# Fitting an antibody to a tetratricopeptide repeat protein

The binder covers a stretch of helices and connecting loops where small nonpolar patches lie among charged and aromatic side chains. This surface belongs to a tetratricopeptide repeat protein from Pseudomonadota, and the binder is an antibody Fv. All structures and binding outcomes here are computed predictions, not measurements.

Target sequence: MRNWPQESKQALRLLAAARYFLPEALDCPADLERGYHTALRLGECPAALDALEQIGYLHSGHETEAHFWKELYYAAQQMGLPEHALRYQEQIRIISAMLRMQG

Starting design: VH: DVQLVESGGGLVQPGGSRKLSCSASGFDIEYHRLHWVRQAPEKGLEWVAYIQEGPELQYYADTVKGRFTISRDDPKNTLFLQMTSLRSEDTAMYYCVRRFTDSSDDDRDFWGQGTTLTVSS VL: DIVMTQATSSVPVTPGESVSISCRSSKSLVTRNGTNYLYWFLQRPGQSPQLLIYRASNRASGVPDRFSGSGSGTAFTLTISRLEAEDVGVYYCMQAYLPPTTFGAGTKLELK

Backbone model:
């Protein structure tokens, strides 16, 4: 692990954890997932977050998506990005409502 | 040139411990998500554990949670599965797997040949 | 967990025939962008599993064109045209849509 501050390490962990809740071997523009992996390797949290956000919009609408957006919400809070956090909170609300209607 | 080679299996008594290894070549494991998948004799495939690239985040099947630990040594390019409190139902061929990913120009999974663990009195 | 069901456990086959293997999932495997995260593997006797089809319909590298995948949502089919003796083994479907990754129980093709 590179020598990053503890706050950056926590955000990086959350951004890595979010990826678990998306389909493996995504069918999305290659630059987008490659950009996420590069940003994660370099510890560039804002770039990793922006890439994950775009990937999430392509794959939203299944029940693990709420967990995905929740990880991004906590990462945005850790990074001090309140406008990002609000967007992710809205995605969580939308998906939760959809799941209740399907149940 | 991507290759995964598992080792460390063998005969173990119930309640015992064993550490499996998977040596990787042709790629750097630090940048890839890696799995252990097992297959009991005459049975189907069962996912066991997954370790994420970057920060070491680990995920486990409920059947092994608390008993198995997945880890890796990035400088040695080696994945591990530490198994404790082994049971007869853990008897299986264990495979190390790198799944096809979005970043790969090679449209294929990579599976090792497997290493056999036998848990028997 | 998403349950993957292969209703047929064994199919006796003859080289040259066409064979279809079915797989159903307990939840839809399609994302908003139309991609189905369903995979097919072949395990030949004494070998490790080999990826045949990824994302429902795409042949993996080096897989002959006699293998094709179809289906969407919760129902999927692997079709082998002009079956060869080397195609015998156990065929597994697998989903990578929702963690944890889960496999069907397998469908064994064996020579008559």

H: and L: mark the binder's heavy and light chains, each numbered sequentially; unprefixed residues are the target's. Each round mutates the template, the best design so far.

## Round 1: H:L57→H and L:R32→L

Is predicted binding stronger or weaker? Much weaker.

In the template, H:L57 in CDR-H2 rests on A16 and A17, while L:R32 in CDR-L1 hydrogen-bonds to S60. Histidine brings polarity to the alanine patch, and leucine cannot make the side-chain bond. Either might hurt, but the variant has no reliable placement to inspect.

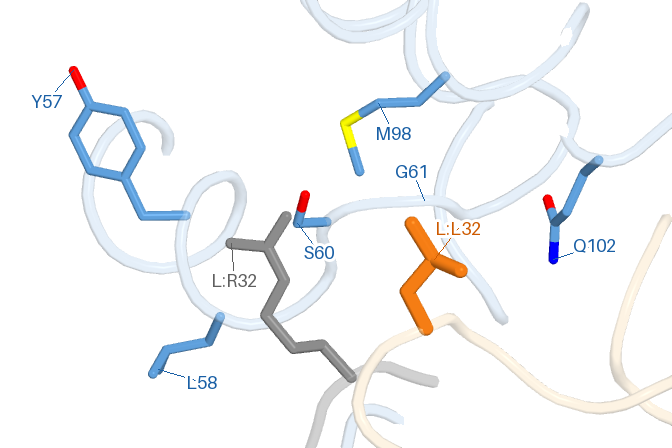
L:R32→L near L58, S60 and M98, with the old side chain gray, the new one orange and target residues blue. Here and below, any dashes link polar atoms that lie close in one sampled model; some don't hold up in repeat predictions, and the text doesn't count them.

## Round 2: H:R33→K and L:R32→I

How does modelled binding compare with the template's? It is far worse.

H:R33 in CDR-H1 sits near the like-charged R19, and lysine keeps that charge. Isoleucine gives up the side-chain bond to S60. With the variant's position uncertain, neither mutation can be singled out.

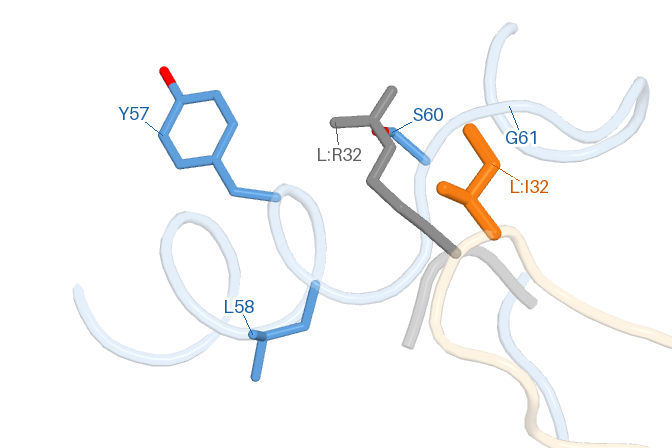
L:R32→I, overlaid on the template's pose, near L58 and S60.

## Round 3: H:H35→Q and H:L57→F

Is this a predicted gain or loss? Seemingly a wash.

H:H35 hydrogen-bonds to E24, which glutamine only grazes. Phenylalanine keeps the contact with A17 but leaves A16. Elsewhere, L:Y37 loses L26 and its bond to H59, while new contacts, including a bond from H:R33 to the E24 backbone, may compensate. The template stays.

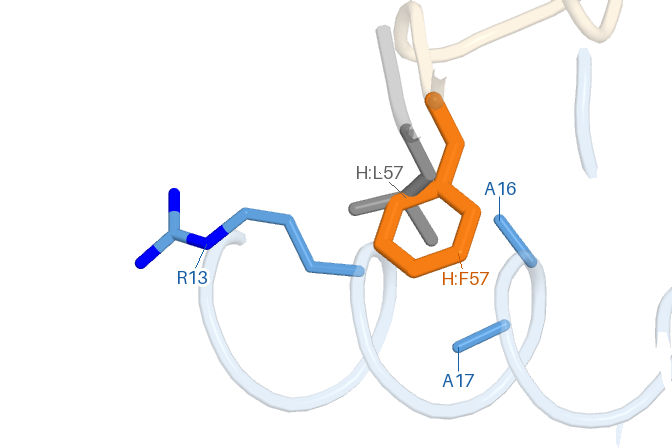
H:L57→F beside R13, A16 and A17.

## Round 4: H:R99→T and H:F100→T

What happens to predicted binding? It falls steeply.

In CDR-H3, H:R99 forms a salt bridge with E24 and H:F100 lies against A25. Short, neutral threonines offer neither the charge nor the broad ring, which plausibly explains why no dependable complex emerges.

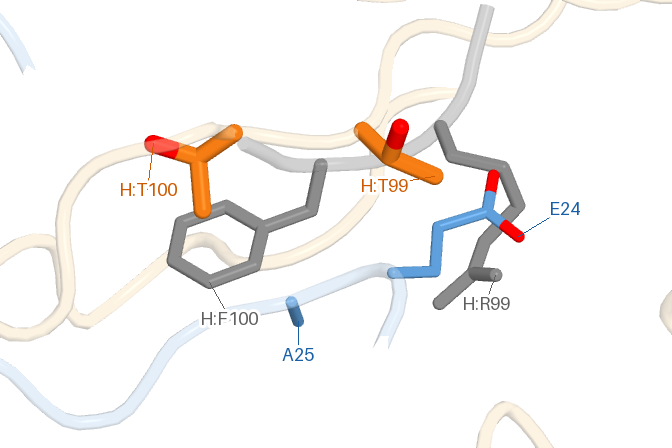
H:R99→T and H:F100→T beside E24 and A25.

## Round 5: H:R33→L and H:Y50→P

Stronger or weaker, by prediction? Far weaker.

Leucine removes the positive charge near R19, but proline removes the ring that H:Y50 sets against Y20 and may distort its strand. The variant cannot be placed reliably, so the effect of leucine alone stays unknown.

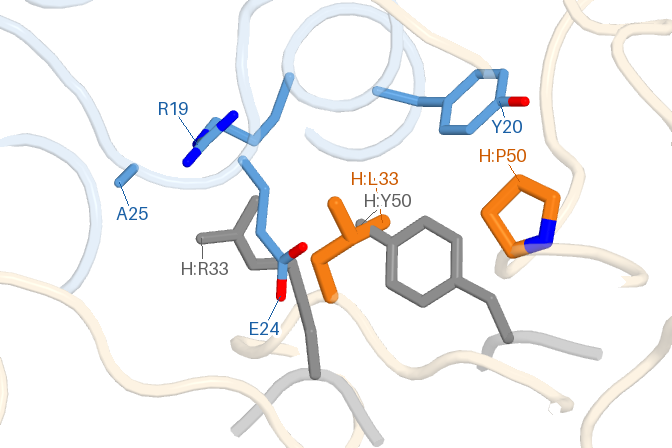
H:R33→L and H:Y50→P near R19, Y20 and E24.

## Round 6: L:Y97→H and L:P99→L

How does computed binding compare with the template's? It is much worse.

In CDR-L3, L:Y97 leans on H62, and L:P99 on Y20 and T64. A smaller ring at the first position or a bulkier chain at the second could spoil the fit, though no trustworthy arrangement shows which.

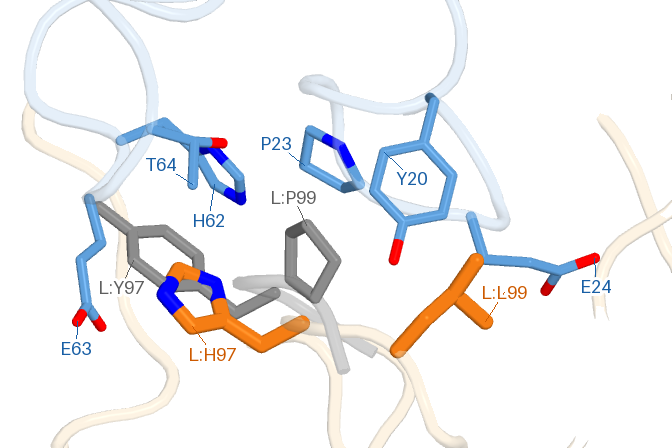
L:Y97→H and L:P99→L near Y20, H62 and T64.

## Round 7: H:E53→R and H:S103→N

Would you expect a gain or a loss? The prediction is a loss.

H:E53 touches and hydrogen-bonds to H37, whereas H:S103 only brushes E33, R34 and H37. Arginine reverses the charge near R41, a possible source of repulsion, but the variant's placement is too uncertain to confirm it.

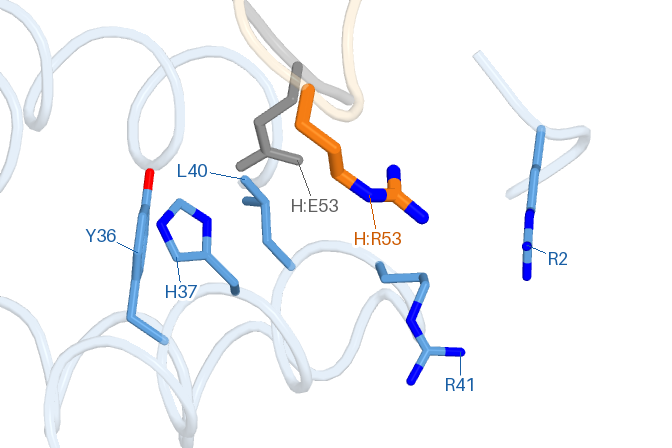
H:E53→R near H37, L40 and R41.

## Round 8: H:D102→Y and L:Y37→W

What happens to modelled binding? It drops sharply.

H:D102 makes little contact, but L:Y37 nestles against P23, L26 and H59 and hydrogen-bonds to H59 and the D27 backbone. Tryptophan is larger and lacks the hydroxyl. Either new ring might crowd the interface; no convincing complex forms.

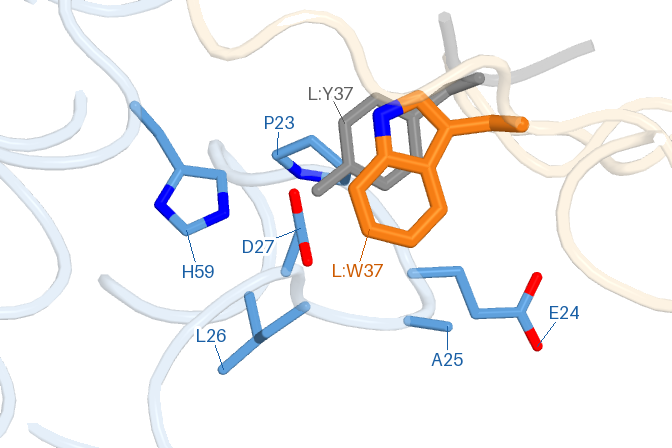
L:Y37→W near P23, L26, D27 and H59.

## Round 9: H:S103→Y and L:N33→Y

Is computed binding stronger or weaker? Neither; it is about equal.

H:Y103 spreads over E33, R34 and H37 and adds a backbone hydrogen bond to R34. L:Y33 trades asparagine's bond to the D27 backbone for contact with L58, and L:T31 leaves H59. Gains and losses may cancel, and the template stays.

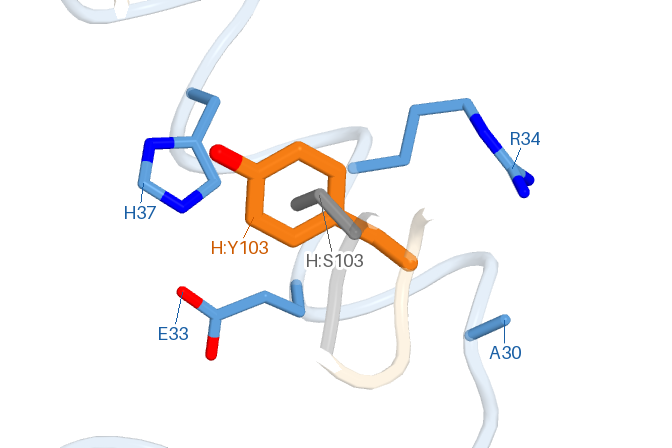
H:S103→Y against E33, R34 and H37.

## Round 10: L:R32→K and L:P99→S

How does predicted binding compare with the template's? It is worse.

Lysine keeps the charge but hardly reaches S60, losing arginine's hydrogen bond. Serine stays against Y20 but leaves T64. The pair appears to shed contacts with too little in return, despite a new bond from H:R33 to the E24 backbone.

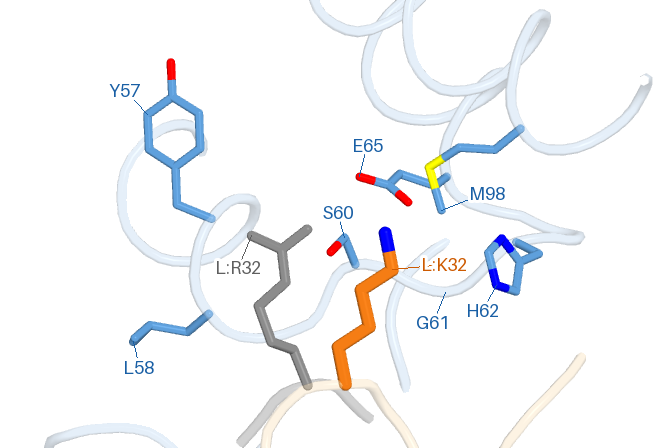
L:R32→K near S60, E65 and M98.

## Round 11: H:Y31→R and H:Q52→T

Is this a modelled gain or loss? Seemingly neither.

H:Y31 lies against R41, where arginine instead brings a like charge. H:Q52 hydrogen-bonds to the A16 backbone, while threonine makes no lasting contact. H:P55 picks up L40, but the contacts do not really explain the tolerance. The template stays.

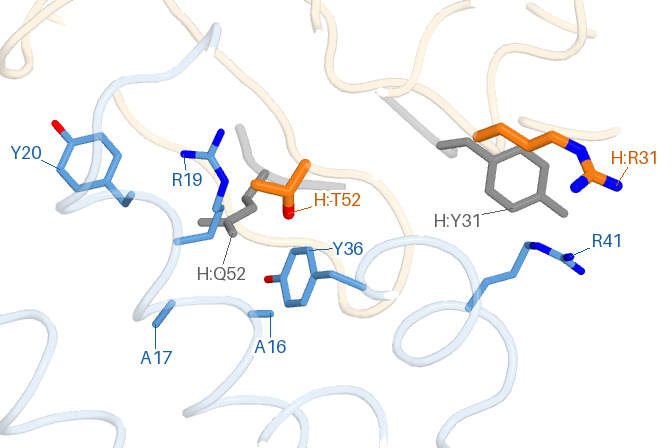
H:Q52→T and H:Y31→R near A16 and R41.

## Round 12: L:R32→V and L:Y37→K

What happens to computed binding? It goes far down.

Valine cannot bond to S60 through its side chain, and flexible lysine is a poor stand-in for the ring against P23, L26 and H59. No reliable arrangement emerges. Both L:Y37 replacements accompany large predicted losses, though neither is tested alone.

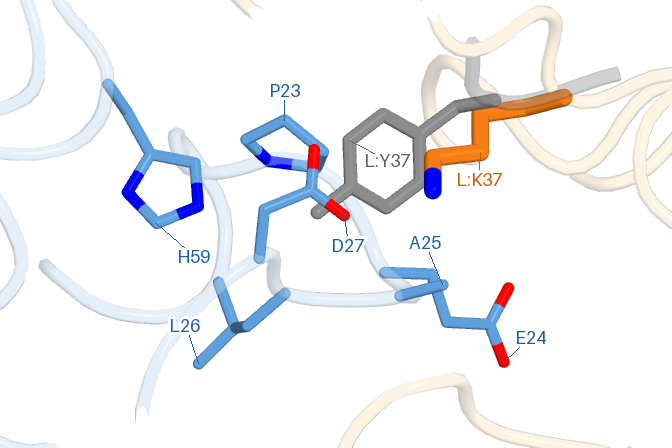
L:Y37→K near P23, L26 and H59.

## Round 13: H:R33→G and H:D102→S

Stronger or weaker in the prediction? Much stronger.

Glycine makes no lasting contact but removes the positive charge beside R19. Where aspartate only grazed the target, H:S102 settles against L26 and hydrogen-bonds to E33, a residue that aspartate would tend to repel. H:S103 also meets R34, although L:Y37 loses its bond to H59. Relief of repulsion on both sides is a plausible reason, and this variant becomes the template.

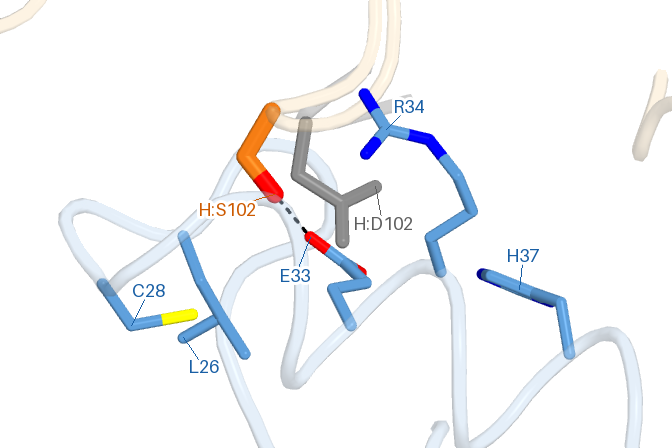
H:D102→S near L26, E33 and R34.

## Round 14: H:S103→K and L:L98→Q

How does modelled binding compare with the new template's? It is better.

Lysine keeps the backbone bond to R34 and stretches across E33 and H37, its charge perhaps suiting E33. Glutamine keeps leucine's contact with T64 and adds a hydrogen bond to it. L:N33 also bonds to the L58 backbone. Tyrosine covers the same residues in round 9 without a net gain, so lysine cannot simply take the credit. Both mutations carry forward.

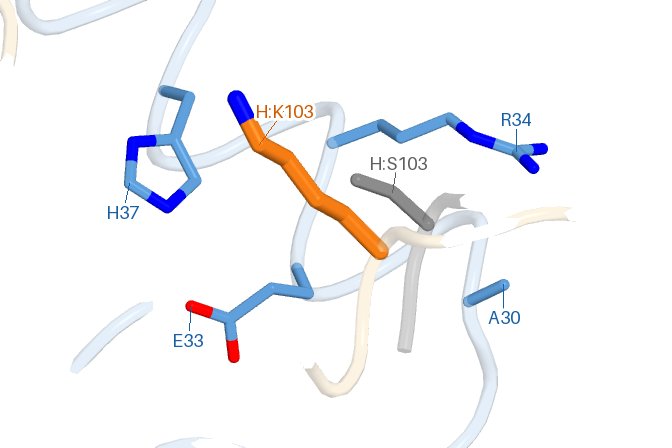
H:S103→K against E33, R34 and H37.

## Round 15: H:G33→R and H:S102→D

A predicted gain or loss? Seemingly a large loss.

In this template, H:S102 touches E33 and hydrogen-bonds to the backbone of E24 and L26. Aspartate is left only resting on L26, and the neighboring H:T101 and H:K103 lose contacts too. H:R33 forms salt bridges with E24 and E33 but again sits near R19. This reversal supports round 13's pair without separating its members, and shows that new salt bridges need not bring a predicted gain. The template stays.

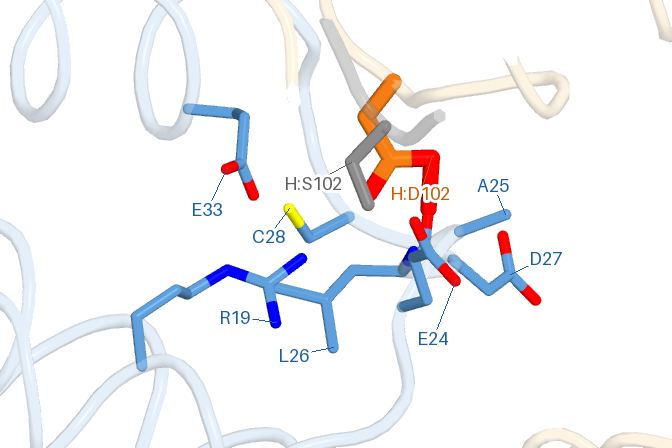
H:S102→D near E24, L26 and E33.

## Round 16: L:R32→S and L:P99→N

What happens to predicted binding? It likely goes up.

Serine only skims S60, giving up arginine's hydrogen bond there, its contact with M98 and its salt bridge with E65. Asparagine stays against Y20 and adds a hydrogen bond to its backbone, which proline cannot donate. That bond may outweigh the losses, though the mutations are not separated. Evidently arginine is dispensable here, so its lost S60 bond is an insufficient explanation for earlier setbacks. Both mutations are kept.

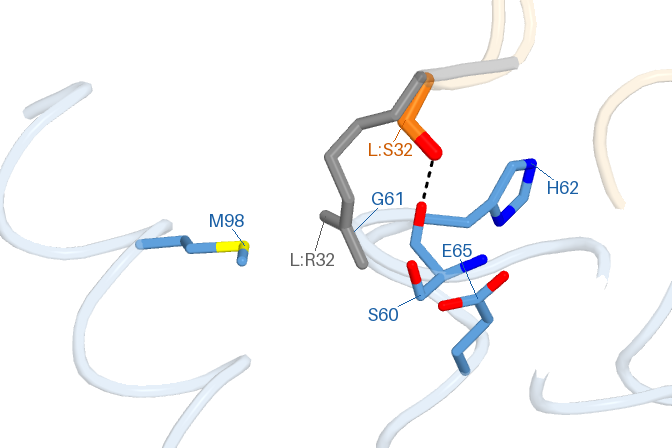
L:R32→S near S60, E65 and M98.

## The resulting design

The best design comes from round 16 and carries H:R33→G, H:D102→S, H:S103→K, L:R32→S, L:L98→Q and L:P99→N. It is predicted to bind far better than the start, with a confidently modelled interface, although L:Q98 no longer shows its T64 contact.

Final design: VH: DVQLVESGGGLVQPGGSRKLSCSASGFDIEYHGLHWVRQAPEKGLEWVAYIQEGPELQYYADTVKGRFTISRDDPKNTLFLQMTSLRSEDTAMYYCVRRFTSKSDDDRDFWGQGTTLTVSS VL: DIVMTQATSSVPVTPGESVSISCRSSKSLVTSNGTNYLYWFLQRPGQSPQLLIYRASNRASGVPDRFSGSGSGTAFTLTISRLEAEDVGVYYCMQAYQNPTTFGAGTKLELK

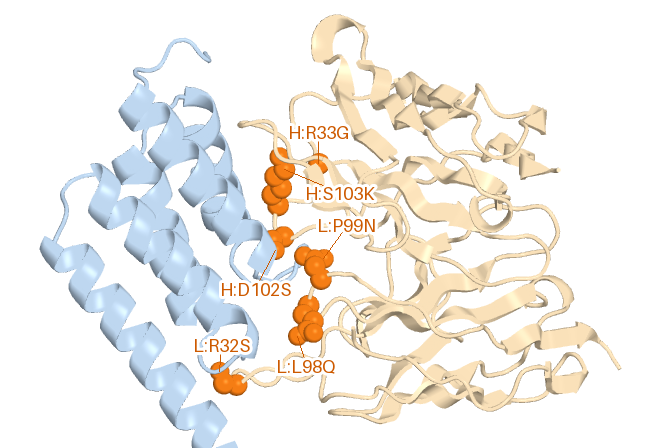
The whole final complex, with the target pale blue, the binder pale orange and side chains that differ from the start as orange spheres.

## What this target wants

The predictions favor a close grip on the loop from P23 to D27. H:R99 supplies a positive charge for E24, H:F100 a ring for A25, and L:Y37 a ring and hydrogen bond for P23, L26 and the D27 backbone. L:T35 and L:R55 offer polar and positive partners for D27. A small, neutral hydroxyl at H:102 bonds to R19 and the loop backbone, and is favored together with glycine at H:33.

Around the loop, the favored design sets aromatic H:Y50 and H:Y59 against Y20, with an amide at L:99 for its backbone. It keeps a nonpolar H:57 on the alanine patch, an acidic H:53 at H37, and a long side chain at H:103 across E33, R34 and H37. A small serine is acceptable at L:32.

The predictions argue most directly against pairing arginine at H:33, beside R19, with aspartate at H:102, near E33. Designs also fare poorly with greasy residues at L:32 or with replacements for H:Y50, H:E53, H:R99, H:F100, L:Y37 or L:Y97. Since every mutation comes with a partner, these single-position preferences remain inferences.